Redesigning an antibody against a cyanobacterial IclR regulator

The target is an IclR family transcriptional regulator from Cyanophyceae, possibly a single domain of it.

Target sequence: MPFTIIAPTPGLTTRDRILELILTHPEGITVKRLSDRLNRPISMVQRCLKDLTALKIVRAKLSQDNKQWIYSPAVSNSVKID

Starting antibody Fv: VH: EVQLEQSGAELMKPGASVKISCKATGYTFTKLNIEWIKQRPGHSLEWIGEINPKTGKTYYNEKVKGKVTFTADASSNTAYMQLSSLTSEDSAVYYCARNNNGFDYWGQGTTLTVSS VL: DIELTQSPATLSVTPGDSVSLSCRASQSVDGNLHWYQQKSHESPRLLIKYAFLRASGIPSRFSGSGSGTDFTLSINSVETEDFGVYFCQQIKKRPPTFGGGTKLDIK

Structure prediction before any mutation:
């Protein structure tokens, strides 16, 4: 959800910012970390993730410990190795 | 600031080979693929292929198989594209670009003219 | 290869007009479509990623929509610096392919 608070230029929407963060984390990123980084409620982040997953530009995978969902880009054409 | 600087224009004869360079500055060269794109007048942009500058792994468009070779030199932050057995169909502007979830920075282009 | 068909080939407008540019894919690319702008004698510039995400530094008058096979780039209130050629690109399958372009001209 883009918002222009008092800034002179409009910003990205919450969905846009979520996608931006996911694209920079090819290893995956959790709902909690997205919520913390964006200062947005978990329920809003989950709704945006549902939309992005439906567009098939992100995918969900269980963490190695099977305790939480990790979101990453669905198609990788990058060699980002951190 | 991210910048991709390409080598200068080339005028070549049919049958020759040419090597175009793409020097990257302003980011960690080995973290992102370098893409190569051809643009002829009257034609769209055509993807030639890509190289992983960390591993040297390449992918080529099947249409250019045997025509093109990519290399990268991490010590000089430079990617290279070599075209062999040049024909007039190779006359075009050639771009390198960085792939960061889209081709977000492009070189200035290298014009190649192949004429007898 | 996935073919992208852009329409119209040329669009003549007056600054201040709002326009929509179409890109149609020969098979579904889901949301894996980017848009580029190329001005005369310049390299392409990334405008929109993944059908809707504006790239860094791109003004809010540019927006993208669509998924699957039908995609639209919209420019709200065209400015004089916006004239040039616009290309769509799919990145669902190798080789990534580009559309033929739409030239945005001053009327």
């Amino acid at each position: 959800m883009p918002f222009t608070i008092i800034a002179p230029t409009p910003g990205l929407t919450t969905r846009d910012r979520i996608l931006e963060l996911i694209l920079t984390h090819p290893e995956g990123i959790t709902v909690k970390r997205l919520s913390d980084r964006l200062n947005r409620p978990i329920s809003m982040v989950q709704r945006c993730l549902k939309d992005l997953t439906a567009l098939k530009i992100v995918r969900a995978k269980l963490s190695q410990d099977n305790k939480q969902w990790i979101y990453s880009p669905a198609v990788s054409n990058s060699v980002k190795i951190d | 600031e991210v910048q991709l600087e390409q080598s200068g224009a080339e005028l070549m004869k049919p049958g020759a080979s040419v090597k175009i360079s793409c020097k990257a500055t302003g980011y960690t060269f080995t973290k992102l693929n370098i893409e190569w794109i051809k643009q002829r007048p009257g034609h769209s942009l055509e993807w030639i292929g890509e190289i992983n500058p960390k591993t040297g792994k390449t992918y080529y468009n099947e249409k250019v198989k045997g025509k093109v070779t990519f290399t990268a030199d991490a010590s000089s932050n430079t990617a290279y594209m070599q075209l062999s057995s040049l024909t007039s169909e190779d006359s075009a502007v050639y771009y390198c670009a960085r792939n960061n979830n889209g081709f977000d920075y492009w070189g200035q282009g290298t014009t190649l003219t192949v004429s007898s | 290869d996935i073919e992208l068909t852009q329409s119209p080939a040329t669009l003549s407008v007056t600054p201040g007009d709002s326009v929509s540019l179409s890109c149609r894919a020969s098979q579904s690319v889901d949301g894996n479509l980017h848009w580029y702008q190329q001005k005369s004698h310049e390299s392409p510039r990334l405008l929109i990623k993944y059908a809707f995400l504006r790239a860094s530094g791109i003004p809010s008058r540019f927006s993208g929509s669509g998924s699957g096979t039908d995609f639209t780039l919209s420019i709200n209130s065209v400015e004089t610096e916006d004239f040039g050629v616009y290309f769509c690109q799919q990145i669902k399958k190798r080789p990534p392919t580009f559309g033929g372009g739409t030239k945005l001209d001053i009327k």

The site spans helical residues, including R15, D16, L19, E20, L23, L52 and L55, the loop residues K56 and I57, and a stretch from P73 to V79. Antibody residues are marked VH or VL and numbered sequentially along each chain; unmarked residues are the target's. Each design is compared with the parent, the best design so far. All structures and binding changes are computed, not measured.

1. What does VH N101H do in CDR-H3? The predicted effect is positive. The asparagine lies against L23 and hydrogen-bonds to its backbone. Histidine gives up that bond but touches both L23 and P73 and bonds to N77, so its polar ring seems to suit this mixed surface. The pose also shifts, bringing VH L32 against N77 and VL R94 and VL P96 to V79. This becomes the parent.

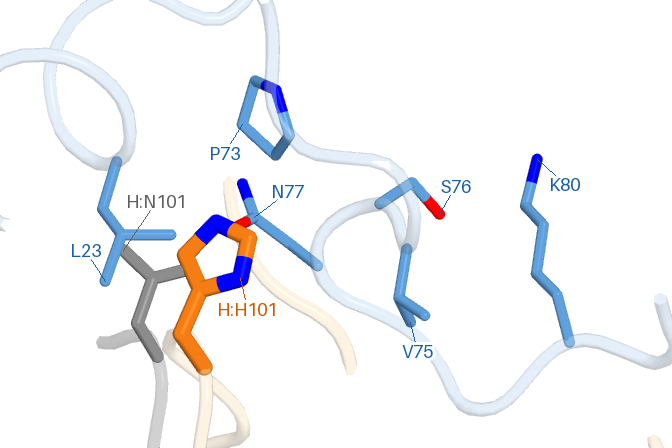
VH N101H near L23, P73 and N77, with the old side chain gray, the new one orange and the target blue. Throughout, dashed lines are the polar contacts of just the one model drawn; the description keeps to bonds found in a majority of the models.

2. How does VH L32F fare in CDR-H1? It scores about level with the parent. Leucine rests on N77, while the larger phenylalanine only grazes it, suggesting that this contact matters little.

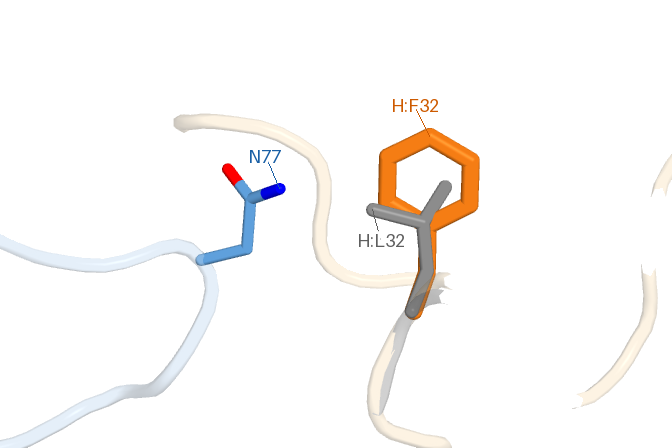
VH L32F beside N77.

3. What about VH N100R with VL G31P/Y50M? The design is far inferior by the score. No reliable pose emerges, so the new contacts are unknown. In the parent, VL G31 makes a backbone hydrogen bond with L55, VL Y50 covers L19, L23 and I57, and VH N100 brushes N77. Proline restricts the backbone and methionine lacks a ring, but the blame cannot be assigned.

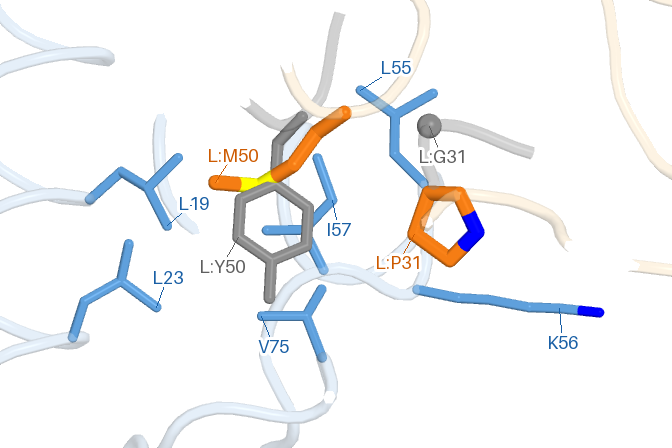
VL G31P/Y50M near L19, L23, L55 and I57.

4. Does VL R94K change anything in CDR-L3? The score hardly moves. Arginine bonds to the V79 backbone and leans on V79 and I81, whereas lysine finds no lasting contact. VH H101 also trades its N77 bond for one to the L23 backbone. These contacts appear to be negotiable.

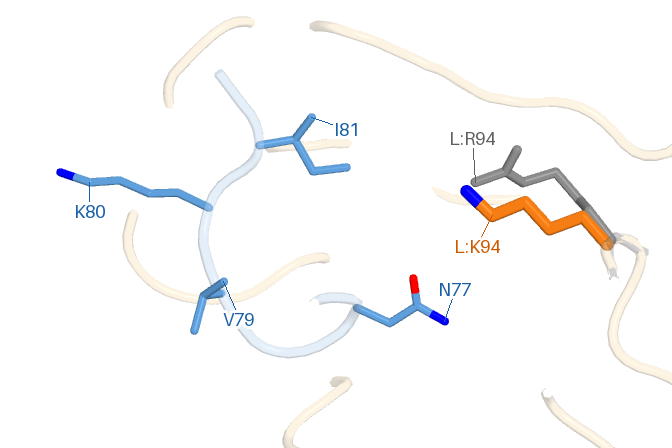
VL R94K near V79, K80 and I81.

5. What comes of VL Y50V/L53H/R94L? The predicted effect is negative. VL V50 keeps only I57 of the tyrosine's three partners. VL H53 retains the leucine's contacts with D16, L19 and E20 and adds a hydrogen bond to D16. VL L94 touches V79 and K80 without the arginine's backbone bond, and CDR-H3 loses bonds to N77. Reduced hydrophobic coverage is one plausible cause among several.

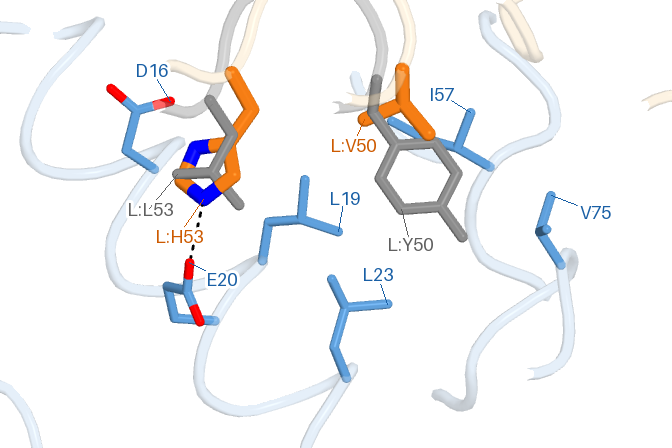
VL Y50V/L53H near D16, L19, E20, L23 and I57.

6. And VH H101N with VL F52L/L53V? This is much inferior by the score, and the model cannot place it with confidence. It undoes the histidine swap while shrinking two CDR-L2 side chains, including VL F52, which reaches R15, D16, L19, L52 and I57 in the parent. Any of the three swaps could contribute.

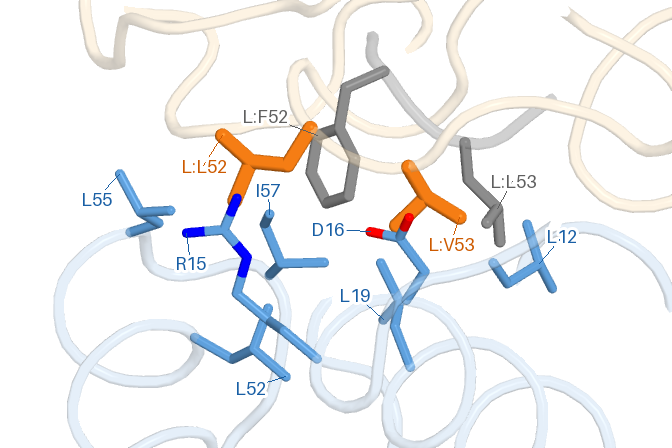
VL F52L/L53V near R15, D16, L19, L52 and I57.

7. Where does VH N100E with VL L53Y/R54K lead? The predicted effect is strongly negative. VL Y53 keeps the leucine's partners and adds a hydrogen bond to E20, but VL K54 loses the arginine's bond to the P10 backbone, and VH E100 has no stable partner. The pose moves, and contacts at N77 and V79 disappear. An extra hydrogen bond does not guarantee a better interface.

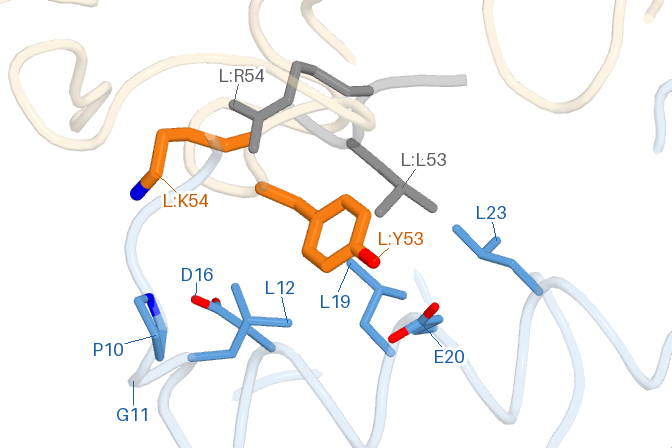
VL L53Y/R54K near P10, D16, L19 and E20.

8. What does VL F52L do alone? By the score, it is far inferior. Leucine holds on to R15 but loses D16, L19, L52 and I57. Hydrophobicity alone seems insufficient here: the flat phenyl ring probably provides the reach and shape to span these residues.

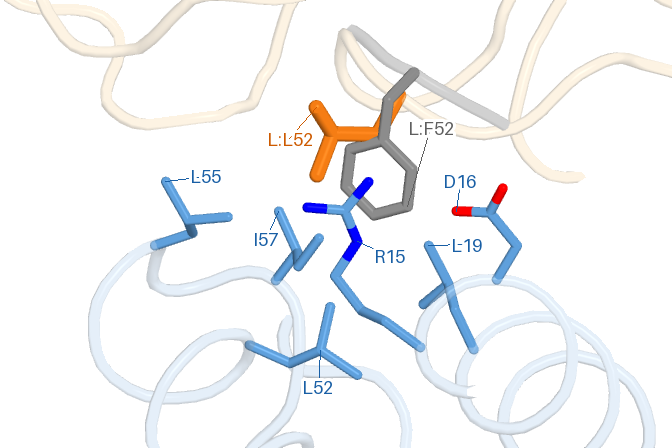
VL F52L near R15, D16, L19, L52 and I57.

9. How does VH T55S with VL N32L/L33V compare? It is far superior by the score. VL N32 only skims L55, K56, I57 and V75, while the leucine settles against I57. Neither of the other positions contacts the target steadily, before or after, and the bond from VL R54 to P10 is lost. A nonpolar side chain beside I57 is an appealing explanation, though no design isolates it. All three swaps pass into the new parent.

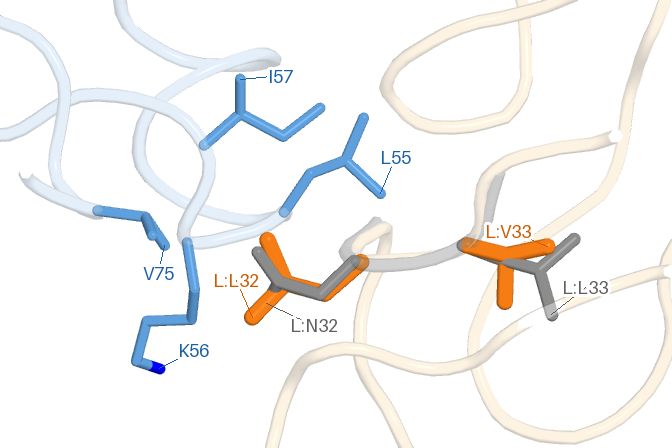
VL N32L/L33V near L55, K56, I57 and V75, with the old binder laid onto the new pose.

10. What happens with VH N52S in CDR-H2? The predicted effect is neutral. The shorter serine drops the asparagine's contact with V79, apparently at little cost. The parent stays.

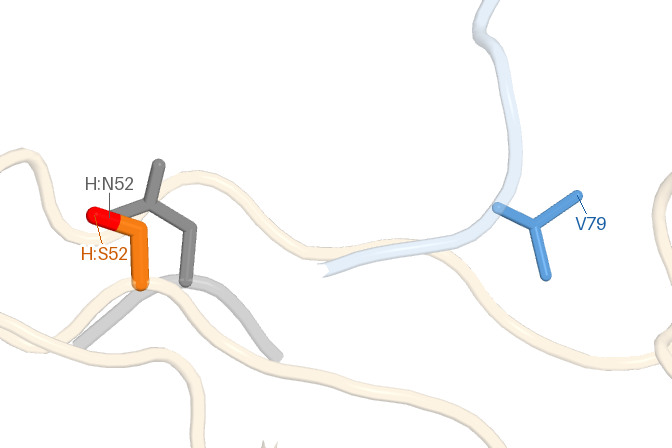
VH N52S beside V79.

11. What if the swaps are VH N52S/Y59R and VL G31D? The predicted effect is sharply negative. VL D31 presses on L55 and I57 in place of the glycine's backbone bond. VL D30 loses K56, VL L32 loses I57 and VL Y50 loses L19. VH N52S is neutral alone and VH position 59 has no steady contact either way, so suspicion falls on a charged side chain crowding a hydrophobic patch.

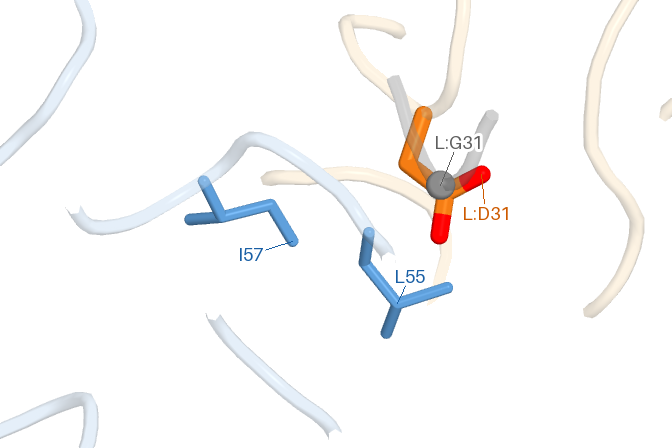
VL G31D beside L55 and I57.

12. How does VL Y50N fare? It is inferior by the score. Asparagine still meets L19 and I57 but no longer reaches L23. Hydrogen bonds gained elsewhere, to the L23 and P10 backbones, do not compensate. The tyrosine ring probably covers this nonpolar surface better.

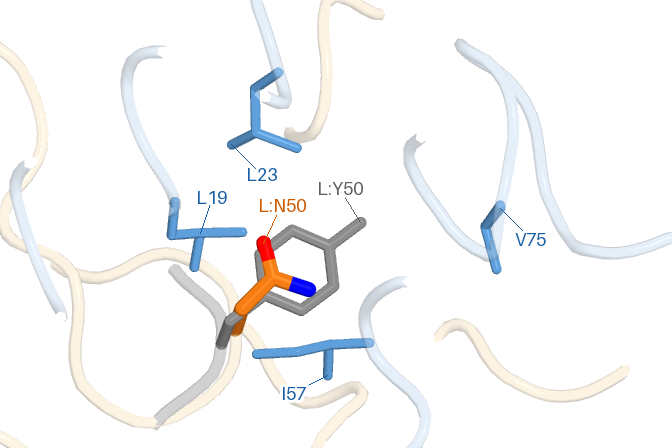
VL Y50N near L19, L23 and I57.

13. Does VH T30Y matter? The score is essentially unchanged. Threonine is only just in touch with V79, and tyrosine makes no persistent contact, as befits a position on the rim.

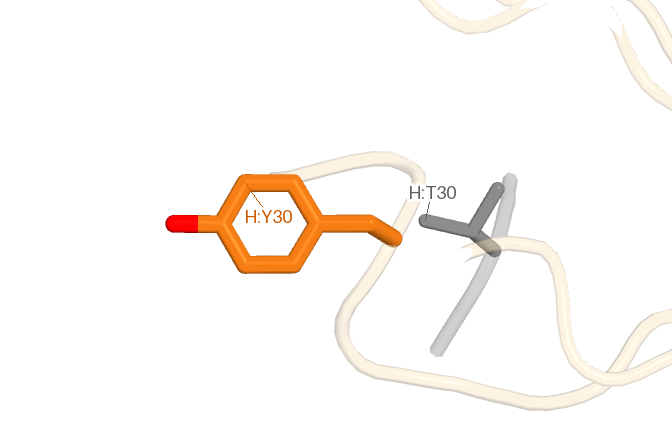
VH T30Y, with no target residue close enough to draw.

14. What does the hydroxyl of VL F52Y bring? The predicted effect is negative. Like leucine, tyrosine keeps only R15. The ring survives, so the likely trouble is fitting a longer, polar tip among L19, L52 and I57.

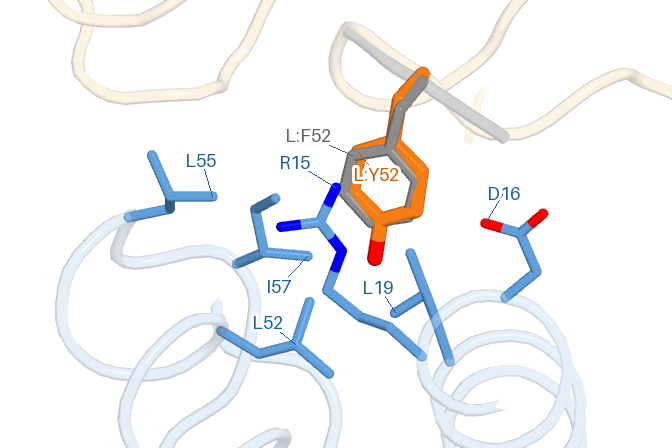
VL F52Y near R15, L19, L52 and I57.

15. What follows from VH T30A/N100G with VL Y50Q? The design comes out inferior by the score. VH A30 loses a marginal contact with V79, and VH G100 brushes N77 as the asparagine does. VL Q50 keeps L19 and I57 but misses L23. That echoes VL Y50N and makes it the likeliest cause.

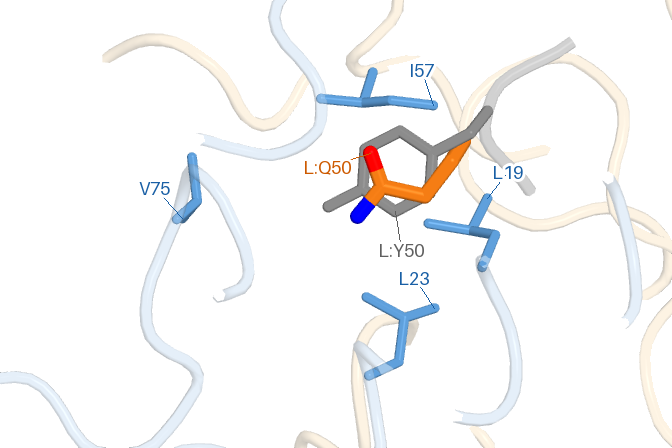
VL Y50Q near L19, L23 and I57.

The best overall is design 9, carrying VH T55S/N101H and VL N32L/L33V. It is far superior to the start by the score, and its interface is confidently predicted.

Final sequence: VH: EVQLEQSGAELMKPGASVKISCKATGYTFTKLNIEWIKQRPGHSLEWIGEINPKSGKTYYNEKVKGKVTFTADASSNTAYMQLSSLTSEDSAVYYCARNNHGFDYWGQGTTLTVSS VL: DIELTQSPATLSVTPGDSVSLSCRASQSVDGLVHWYQQKSHESPRLLIKYAFLRASGIPSRFSGSGSGTDFTLSINSVETEDFGVYFCQQIKKRPPTFGGGTKLDIK

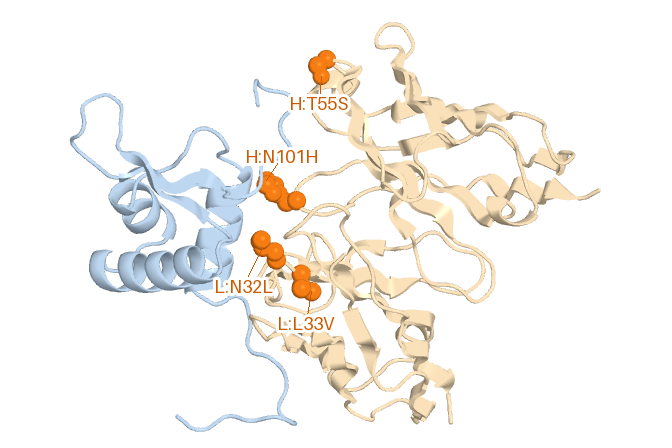
The final complex, with the target pale blue, the binder pale orange and the changed side chains as orange spheres.

The predictions favor a binder that covers the hydrophobic patch of L19, L23, L52 and I57. That means phenylalanine at VL 52, tyrosine at VL 50 and probably leucine at VL 32. They also favor histidine at VH 101, bridging L23, P73 and N77. Glycine at VL 31, bonded to the L55 backbone, and leucine at VL 53, against D16, L19 and E20, look worth keeping, although their replacements appear only in combinations.

The computed results argue against shrinking the CDR-L2 aromatics, adding a hydroxyl at VL 52 or putting a charge at VL 31. The swaps tried singly at VH 30, VH 32, VH 52 and VL 94 make little difference, and new hydrogen bonds are not predicted to make up for lost hydrophobic coverage.